Side-chain substitutions in a minibinder against a bacterial nucleotidyltransferase domain-containing protein

The target was a bacterial nucleotidyltransferase domain-containing protein, with this sequence: MLNTDIAREIIESMSHPPKPLKFILFGSYAYGQPHNDSDIDLLVVLDKSGKSIDYRSLIKNRQEISDRLFSLKKKYSIDLIVYTKEEWEELKSYGTSFILEIEEKGEHLI

The starting minibinder had this sequence: QRELRLEFFDAFFAFLFAFQRAFSKIEDEFQNLQEEEEDEEEEEDEDEEELEERRERLEQLKELMRVFAIIFMLAFKLFWKFFKLFEKLAQ

Co-folded model of the target and the binder:
């Protein structure tokens, strides 16, 4: 069972523009029994076409999300996974069990 | 053969996610040091040696983030090419 307080706080932190296309909580925190040092895996899919073309845009995209989570990161250990829309669709197209588990068992916050 | 292909790609995808988890830890340290830098600038009596050490660490983290981002982009492109090759061989 996912902690509803952290889900609500994440949704609130991402509620203003630019809004991600999708965010999913996954991993042991979402599926199992979190413990004191459990990391919260947060997948964020950006509403951007294309793929990260250069390292500056990749860093910028991650920093925009990470900045919104700064206050939450003082309460929770959050590992941020960021893909663009096209990158995530490609990963899903490979159809591996790792990716399908995130889609099927992850907590889709939006 | 099917089992080997699935294990291979699962390992690749797990690697990509683990890489971003490590990247996230670097970003956390960078953000924490930036906040510390802003706070101590307000106090104005900070030890100059300590300030220099923190600023050197911030530059190291910036460079590490650049290297991680470059490596991630290359790994993702290589992944795609590898996957297409294995798809062909599975036919």

All structures and effects on binding described here were computed, and none was measured.

The first variant put aspartate in place of Ala14 and glutamine in place of Glu27 in the starting binder, which served as the template. It was predicted to bind much worse. Ala14 had grazed target Phe98, and Glu27 had formed a salt bridge with target Arg62. The variant could not be placed reliably on the target, so its contacts were unknown. A charge beside an aromatic ring, the loss of an ion pair, or both might have been responsible.

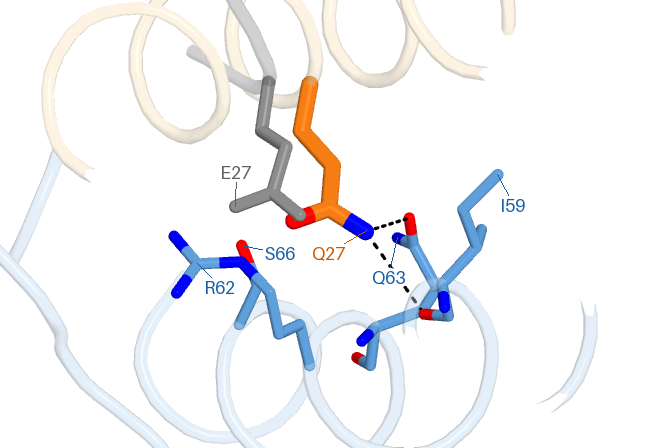
Glutamine (orange) in place of binder Glu27 (gray), with target Ile59, Arg62, Gln63 and Ser66 in blue. In every panel, a dashed line is a polar contact in that particular model; a bond that most other predictions lack is treated as absent in the text.

Glutamate in place of Phe23, with arginine in place of Gln31, was predicted to destabilize the complex greatly. Phe23 had rested against target Leu58 and Arg62, while Gln31 had hydrogen-bonded to target Ser66 and Asp67. No dependable structure emerged. Glutamate was probably a poor substitute for a broad nonpolar ring, and arginine may have been too long to reproduce the amide's bonds.

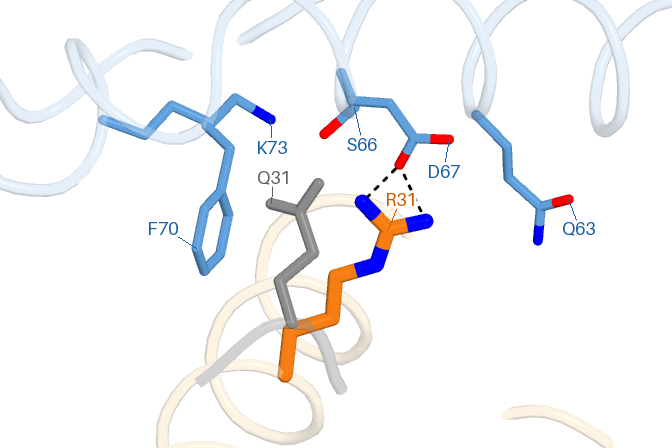
Arginine in place of binder Gln31, with target Ser66, Asp67, Phe70 and Lys73.

With histidine in place of Asp28 and alanine in place of Phe72, the binder was predicted to bind far worse. Asp28 had paired with target Lys73, and Phe72 had covered target Leu58 and Tyr83. The new arrangement was uncertain, but the variant had given up a negative charge on its first helix and nonpolar bulk on its second, and either could have mattered.

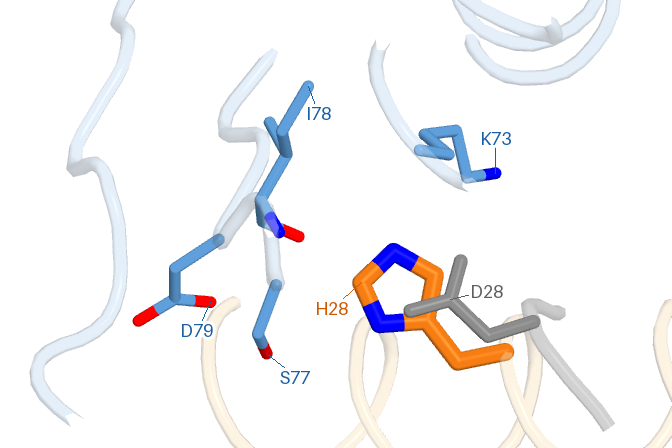
Histidine in place of binder Asp28, with target Lys73, Ser77 and Asp79.

The next variant carried glycine in place of Ala14 and arginine in place of Met73, and was predicted to bind much worse. Met73 had lain along target Ile53, Asp54 and Tyr55. With no trustworthy model of the complex, the explanation rested on general chemistry: glycine tends to loosen a helix, and arginine brings a charge that is costly to bury.

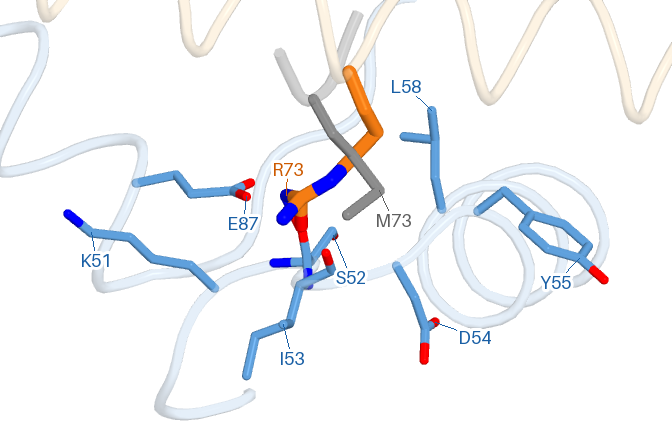
Arginine in place of binder Met73, with target Ile53, Asp54, Tyr55 and Leu58.

Phenylalanine in place of Ile70, together with glutamate in place of Phe83, was predicted to destabilize the complex severely. Ile70 had leaned on target Tyr55, and Phe83 on target Tyr94. Where the variant would sit remained unresolved. Crowding at the first tyrosine and lost aromatic packing at the second were both plausible causes.

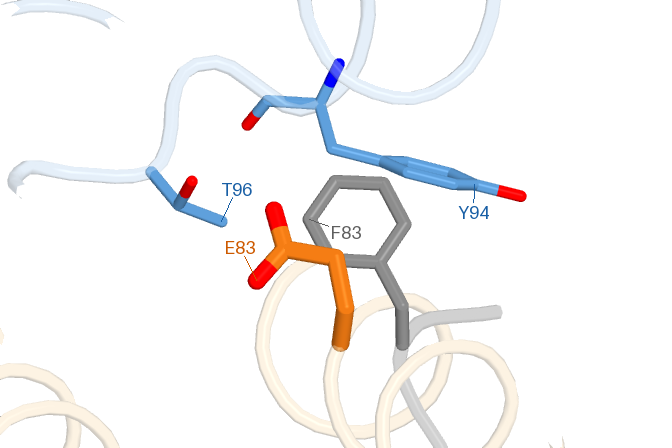
Glutamate in place of binder Phe83, with target Tyr94 and Thr96.

A binder with phenylalanine in place of Gln20 and methionine in place of Glu35 was predicted to bind far worse. Gln20 had hydrogen-bonded to the target's Arg62 and Val82 backbone, and Glu35 had formed a salt bridge with target Lys74. The modelled complex was too uncertain to read, although neither new side chain could have supplied those polar interactions.

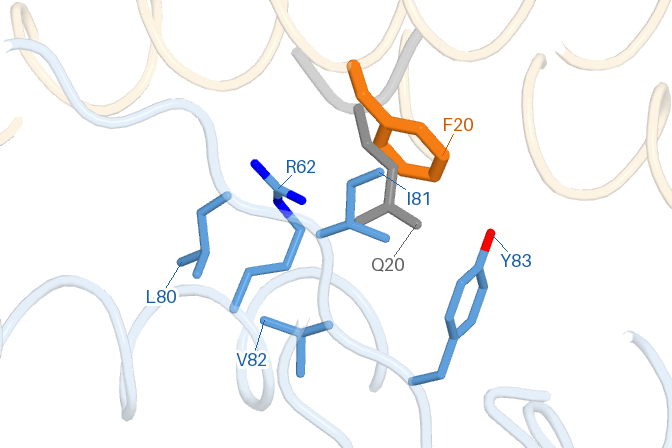
Phenylalanine in place of binder Gln20, with target Arg62, Ile81, Val82 and Tyr83.

Methionine in place of Phe79, with histidine in place of Phe83, was predicted to stabilize the complex. Phe79 had made no lasting contact, whereas Met79 settled against target Glu90, Leu91 and Tyr94, perhaps because a flexible chain could reach where a rigid ring could not. His83 kept the contact with target Tyr94, which binder Arg5 and Phe9 now also engaged, although binder Asp10 lost its hydrogen bond to target Thr96. Both substitutions were carried forward in the new template.

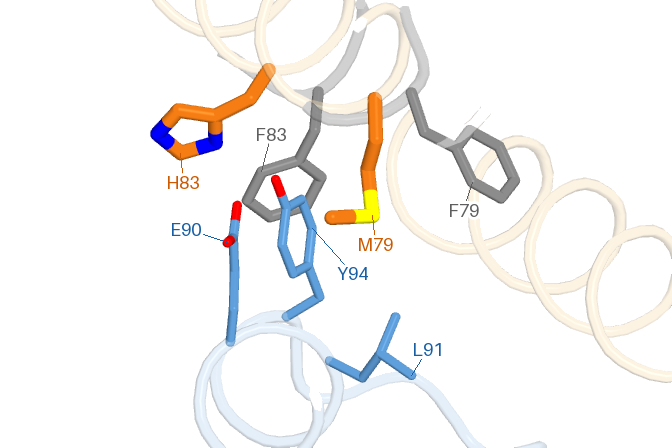
Methionine in place of binder Phe79 and histidine in place of binder Phe83, with target Glu90, Leu91 and Tyr94.

On this template, tyrosine in place of Lys25 and lysine in place of Trp80 gave a variant predicted to bind much worse. Lys25 had formed salt bridges with target Asp39 and Asp79, while Tyr25 found no consistent partner. Lys80 met target Glu90 more fully than the tryptophan had, but also approached target Lys51. Lost attraction and new repulsion may both have contributed.

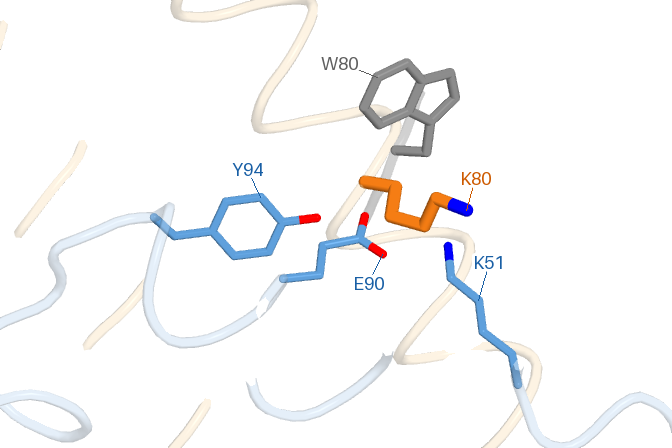
Lysine in place of binder Trp80, with target Lys51, Glu90 and Tyr94.

Tyrosine in place of Phe17, combined with aspartate in place of Glu27, was predicted to destabilize the complex greatly. Phe17 had filled a pocket formed by target Phe26, Ile81, Tyr83, Phe98, Ile99 and Ile102. Tyr17 gained a hydrogen bond to target Asp41 but lost the pocket's Tyr83, Ile99 and Ile102, suggesting that the hydroxyl shifted the ring. Asp27 traded the salt bridge with target Arg62 for hydrogen bonds to target Gln63 and Ser66.

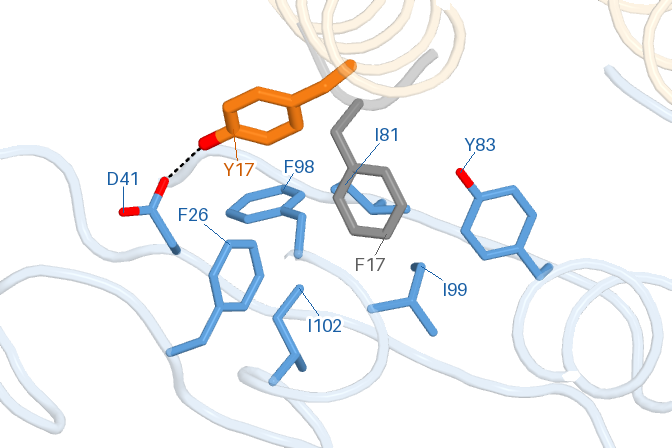
Tyrosine in place of binder Phe17, with target Phe26, Asp41, Ile81, Tyr83 and Phe98.

With tyrosine in place of Ile70 and threonine in place of Phe72, the binder was predicted to bind far worse. Tyr70 only skimmed target Tyr55, where isoleucine had packed. Thr72 still reached target Leu58 but lost target Tyr83, as did binder Phe17. Thinner nonpolar packing was the likely cost.

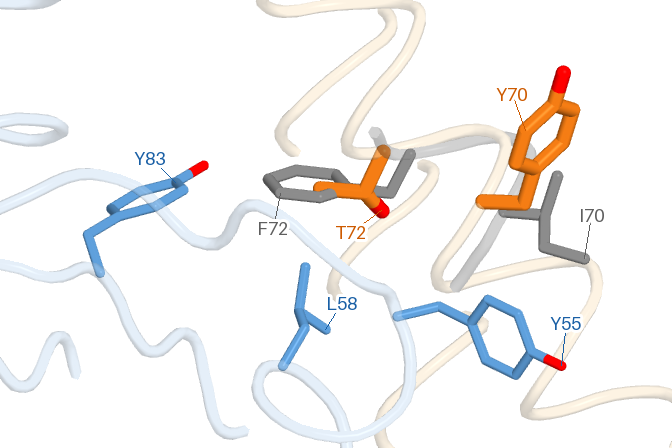
Tyrosine in place of binder Ile70 and threonine in place of binder Phe72, with target Tyr55, Leu58 and Tyr83.

Another variant had aspartate in place of Gln31 and glycine in place of Ile70. It was predicted to bind much worse. Asp31 lost the glutamine's hydrogen bonds to target Ser66 and Asp67 and its packing against target Phe70, while Gly70 hardly met target Tyr55. Both replacements appeared too short to maintain the original contacts.

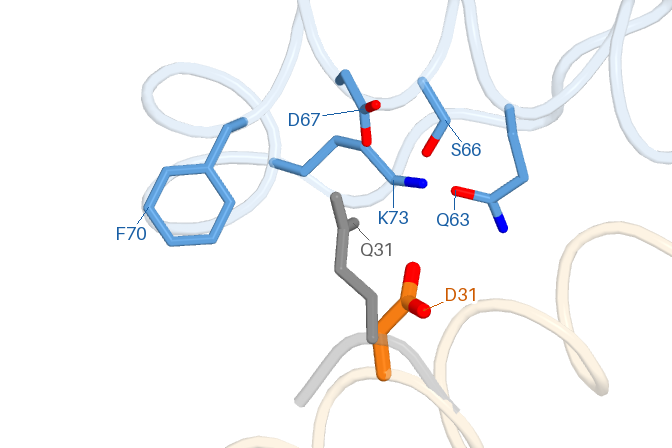
Aspartate in place of binder Gln31, with target Ser66, Asp67 and Phe70.

Leucine in place of both Ala14 and Phe76 left predicted binding about the same. Leu14 lay against target Phe98, as alanine did in the template. Phe76 had contacted target Lys51, Tyr83, Glu87 and Leu91, whereas Leu76 only brushed that surface. New packing between binder Trp80 and target Glu90 may have compensated, but the contacts did not fully explain the tolerance. The template was kept.

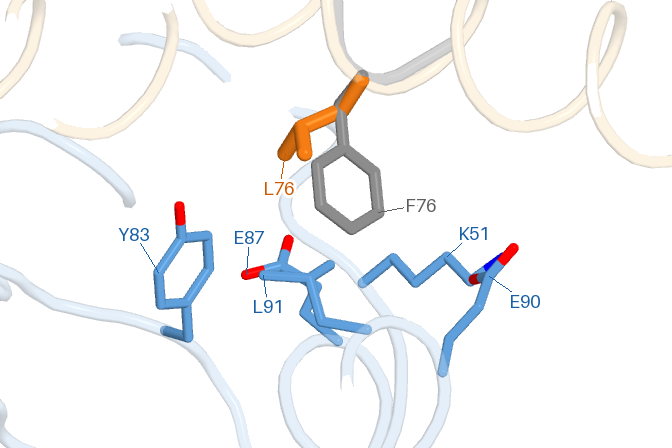
Leucine in place of binder Phe76, with target Lys51, Tyr83, Glu87 and Leu91.

Aspartate in place of Glu27, with arginine in place of Asp28, was predicted to destabilize the complex severely. The original acids had paired with target Arg62 and Lys73, respectively. No reliable binding geometry was found. Shortening one acid and reversing the charge of its neighbor probably spoiled the match to this positive patch.

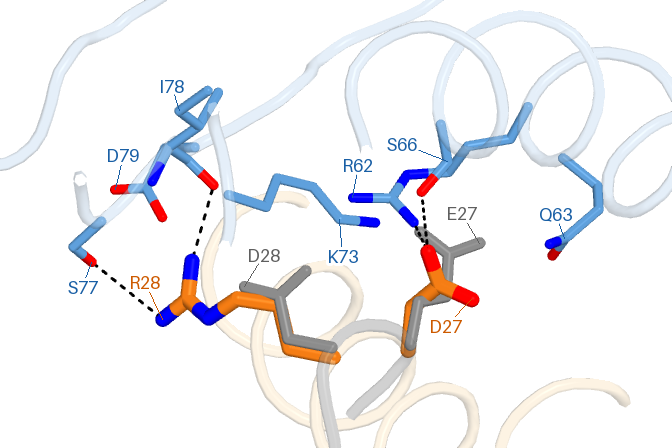
Aspartate in place of binder Glu27 and arginine in place of binder Asp28, with target Arg62, Ser66 and Lys73.

A binder with asparagine in place of Asp10 and arginine in place of Trp80 was predicted to bind better. Asn10 preserved the aspartate's packing against target Thr96 and its hydrogen bonds to target Ser97 and the backbone of target Phe98. Arg80 lay against target Glu90 and formed a salt bridge with it, where tryptophan had made only glancing contact. That ion pair was the most visible explanation, though neither substitution was tested alone. Both entered the template.

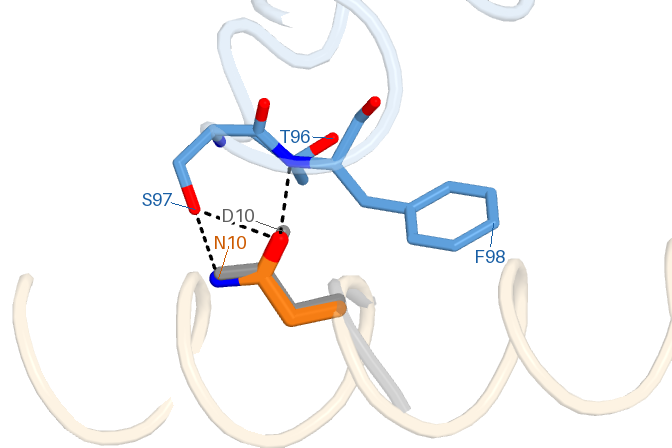
Asparagine in place of binder Asp10, with target Thr96, Ser97 and Phe98.

Valine in place of Ser24 and leucine in place of Met79 produced a variant predicted to bind much worse. Ser24 had hydrogen-bonded to the backbone of target Leu80; valine, lacking a hydroxyl, kept only the contact with target Asp79. Leu79 retained target Tyr94 but lost target Glu90 and Leu91, perhaps because its branched chain had less reach.

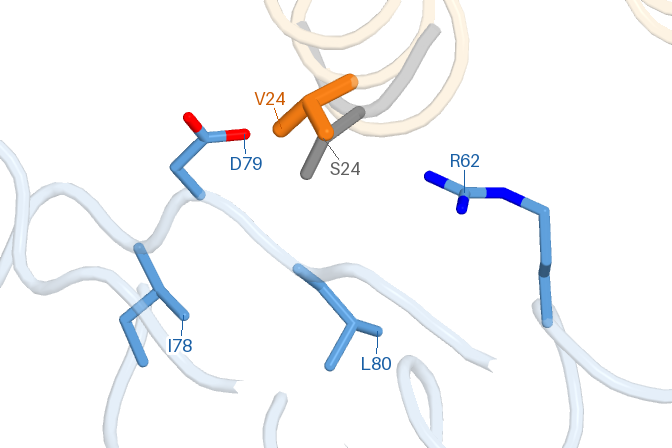
Valine in place of binder Ser24, with target Ile78, Asp79 and Leu80.

Phenylalanine in place of both Leu16 and Met73 was predicted to destabilize the complex greatly. The local contacts did not explain this, since Phe16 still only grazed target Tyr83 and Phe73 still lay along target Ile53, Asp54 and Tyr55. Farther away, binder Leu6, Asn10 and Ala14 lost contacts around target Thr96 and Phe98, so the added bulk may have shifted the binder.

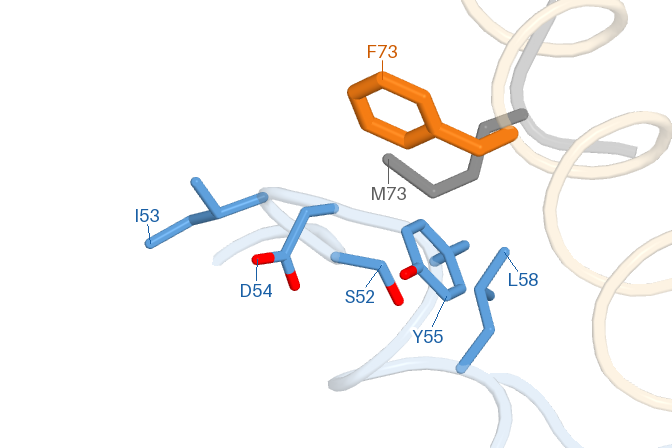
Phenylalanine in place of binder Met73, with target Ile53, Asp54 and Tyr55.

With isoleucine in place of Phe23 and phenylalanine in place of Asn32, the binder was predicted to bind about as well as the template. Ile23 kept target Arg62 but lost target Leu58. Phe32 spread across target Phe70, Lys73 and Lys74, a patch that asparagine had scarcely reached. The gain may have balanced the loss, and neither substitution was retained.

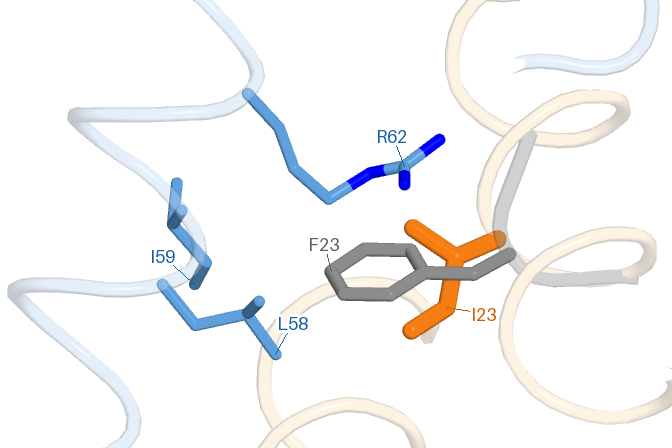
Isoleucine in place of binder Phe23, with target Leu58, Ile59 and Arg62.

Leucine in place of Phe9 was then paired with phenylalanine in place of Asn32, and this variant was predicted to bind worse. Leu9 kept the contact with target Tyr94 and added target Thr96, but this time Phe32 merely brushed target Phe70. The contacts offered no clear cause, although leucine may have suited the tyrosine less well than an aromatic ring did.

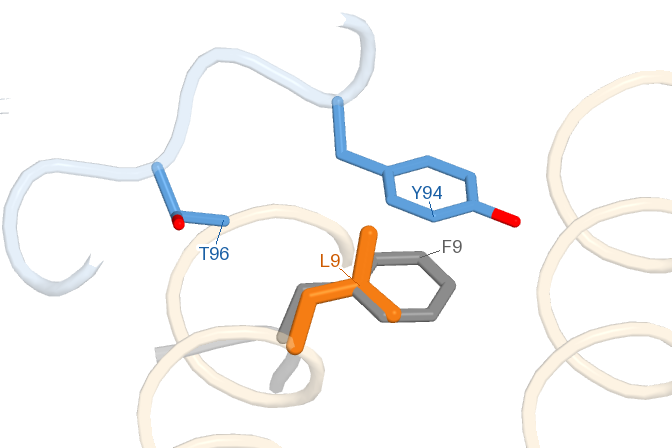
Leucine in place of binder Phe9, with target Tyr94 and Thr96.

Aspartate in place of Glu27, together with leucine in place of Met79, was predicted to destabilize the complex greatly. Here Asp27 kept the salt bridge with target Arg62 and added bonds to target Lys73 and Ser66. Leu79 again lost target Glu90 and Leu91, which made lost packing a plausible cause, although a cost from aspartate could not be excluded.

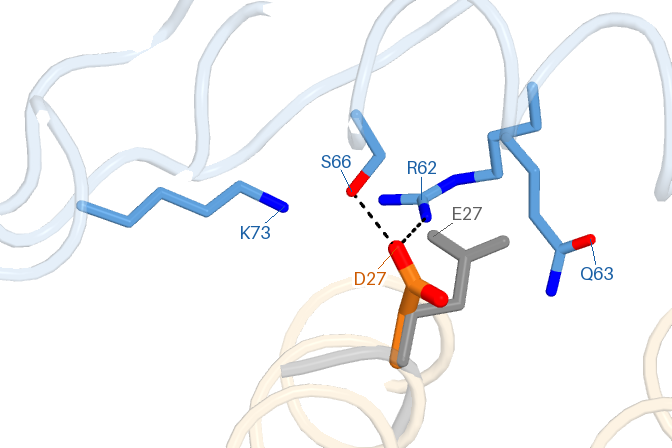
Aspartate in place of binder Glu27, with target Arg62, Ser66 and Lys73.

The best design overall carried Asn10, Met79, Arg80 and His83, and was predicted to bind far better than the starting binder, with a confidently modelled interface.

Its sequence was: QRELRLEFFNAFFAFLFAFQRAFSKIEDEFQNLQEEEEDEEEEEDEDEEELEERRERLEQLKELMRVFAIIFMLAFKLMRKFHKLFEKLAQ

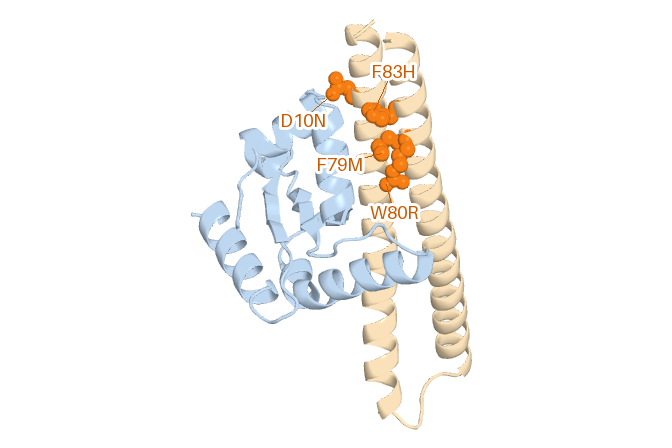
The final complex, with the target in pale blue, the binder in pale orange and the side chains that differ from the start as orange spheres.

Taken together, the predictions favored a nonpolar core spread over both binder helices. Phe13 and Phe17 covered the surface around target Phe98 and Ile99, while binder Ile70, Phe72 and Met73 covered target Tyr55, Leu58 and Tyr83. Near target Glu90 and Tyr94, the preferred binder combination was a flexible methionine at 79, arginine at 80 and histidine at 83.

Around that core, the models favored polar side chains of matching length and charge. Binder Asn10, Gln20, Ser24 and Gln31 supplied hydrogen bonds, notably to the target backbone. Binder Arg21 and Lys25 faced the target's acidic Asp39, Asp41 and Asp79, while binder Glu27, Asp28 and Glu35 faced its basic Arg62, Lys73 and Lys74.

Because substitutions came in pairs, lessons about single positions remained inferences. Binder positions 14, 23 and 76 appeared to tolerate aliphatic replacements. The predictions argued against putting charge or a hydroxyl into the core, enlarging the side chains at 70 or 73, shrinking those at 27, 31, 70 or 72, using leucine at 79, and removing the charges and hydrogen-bonding groups that matched the target.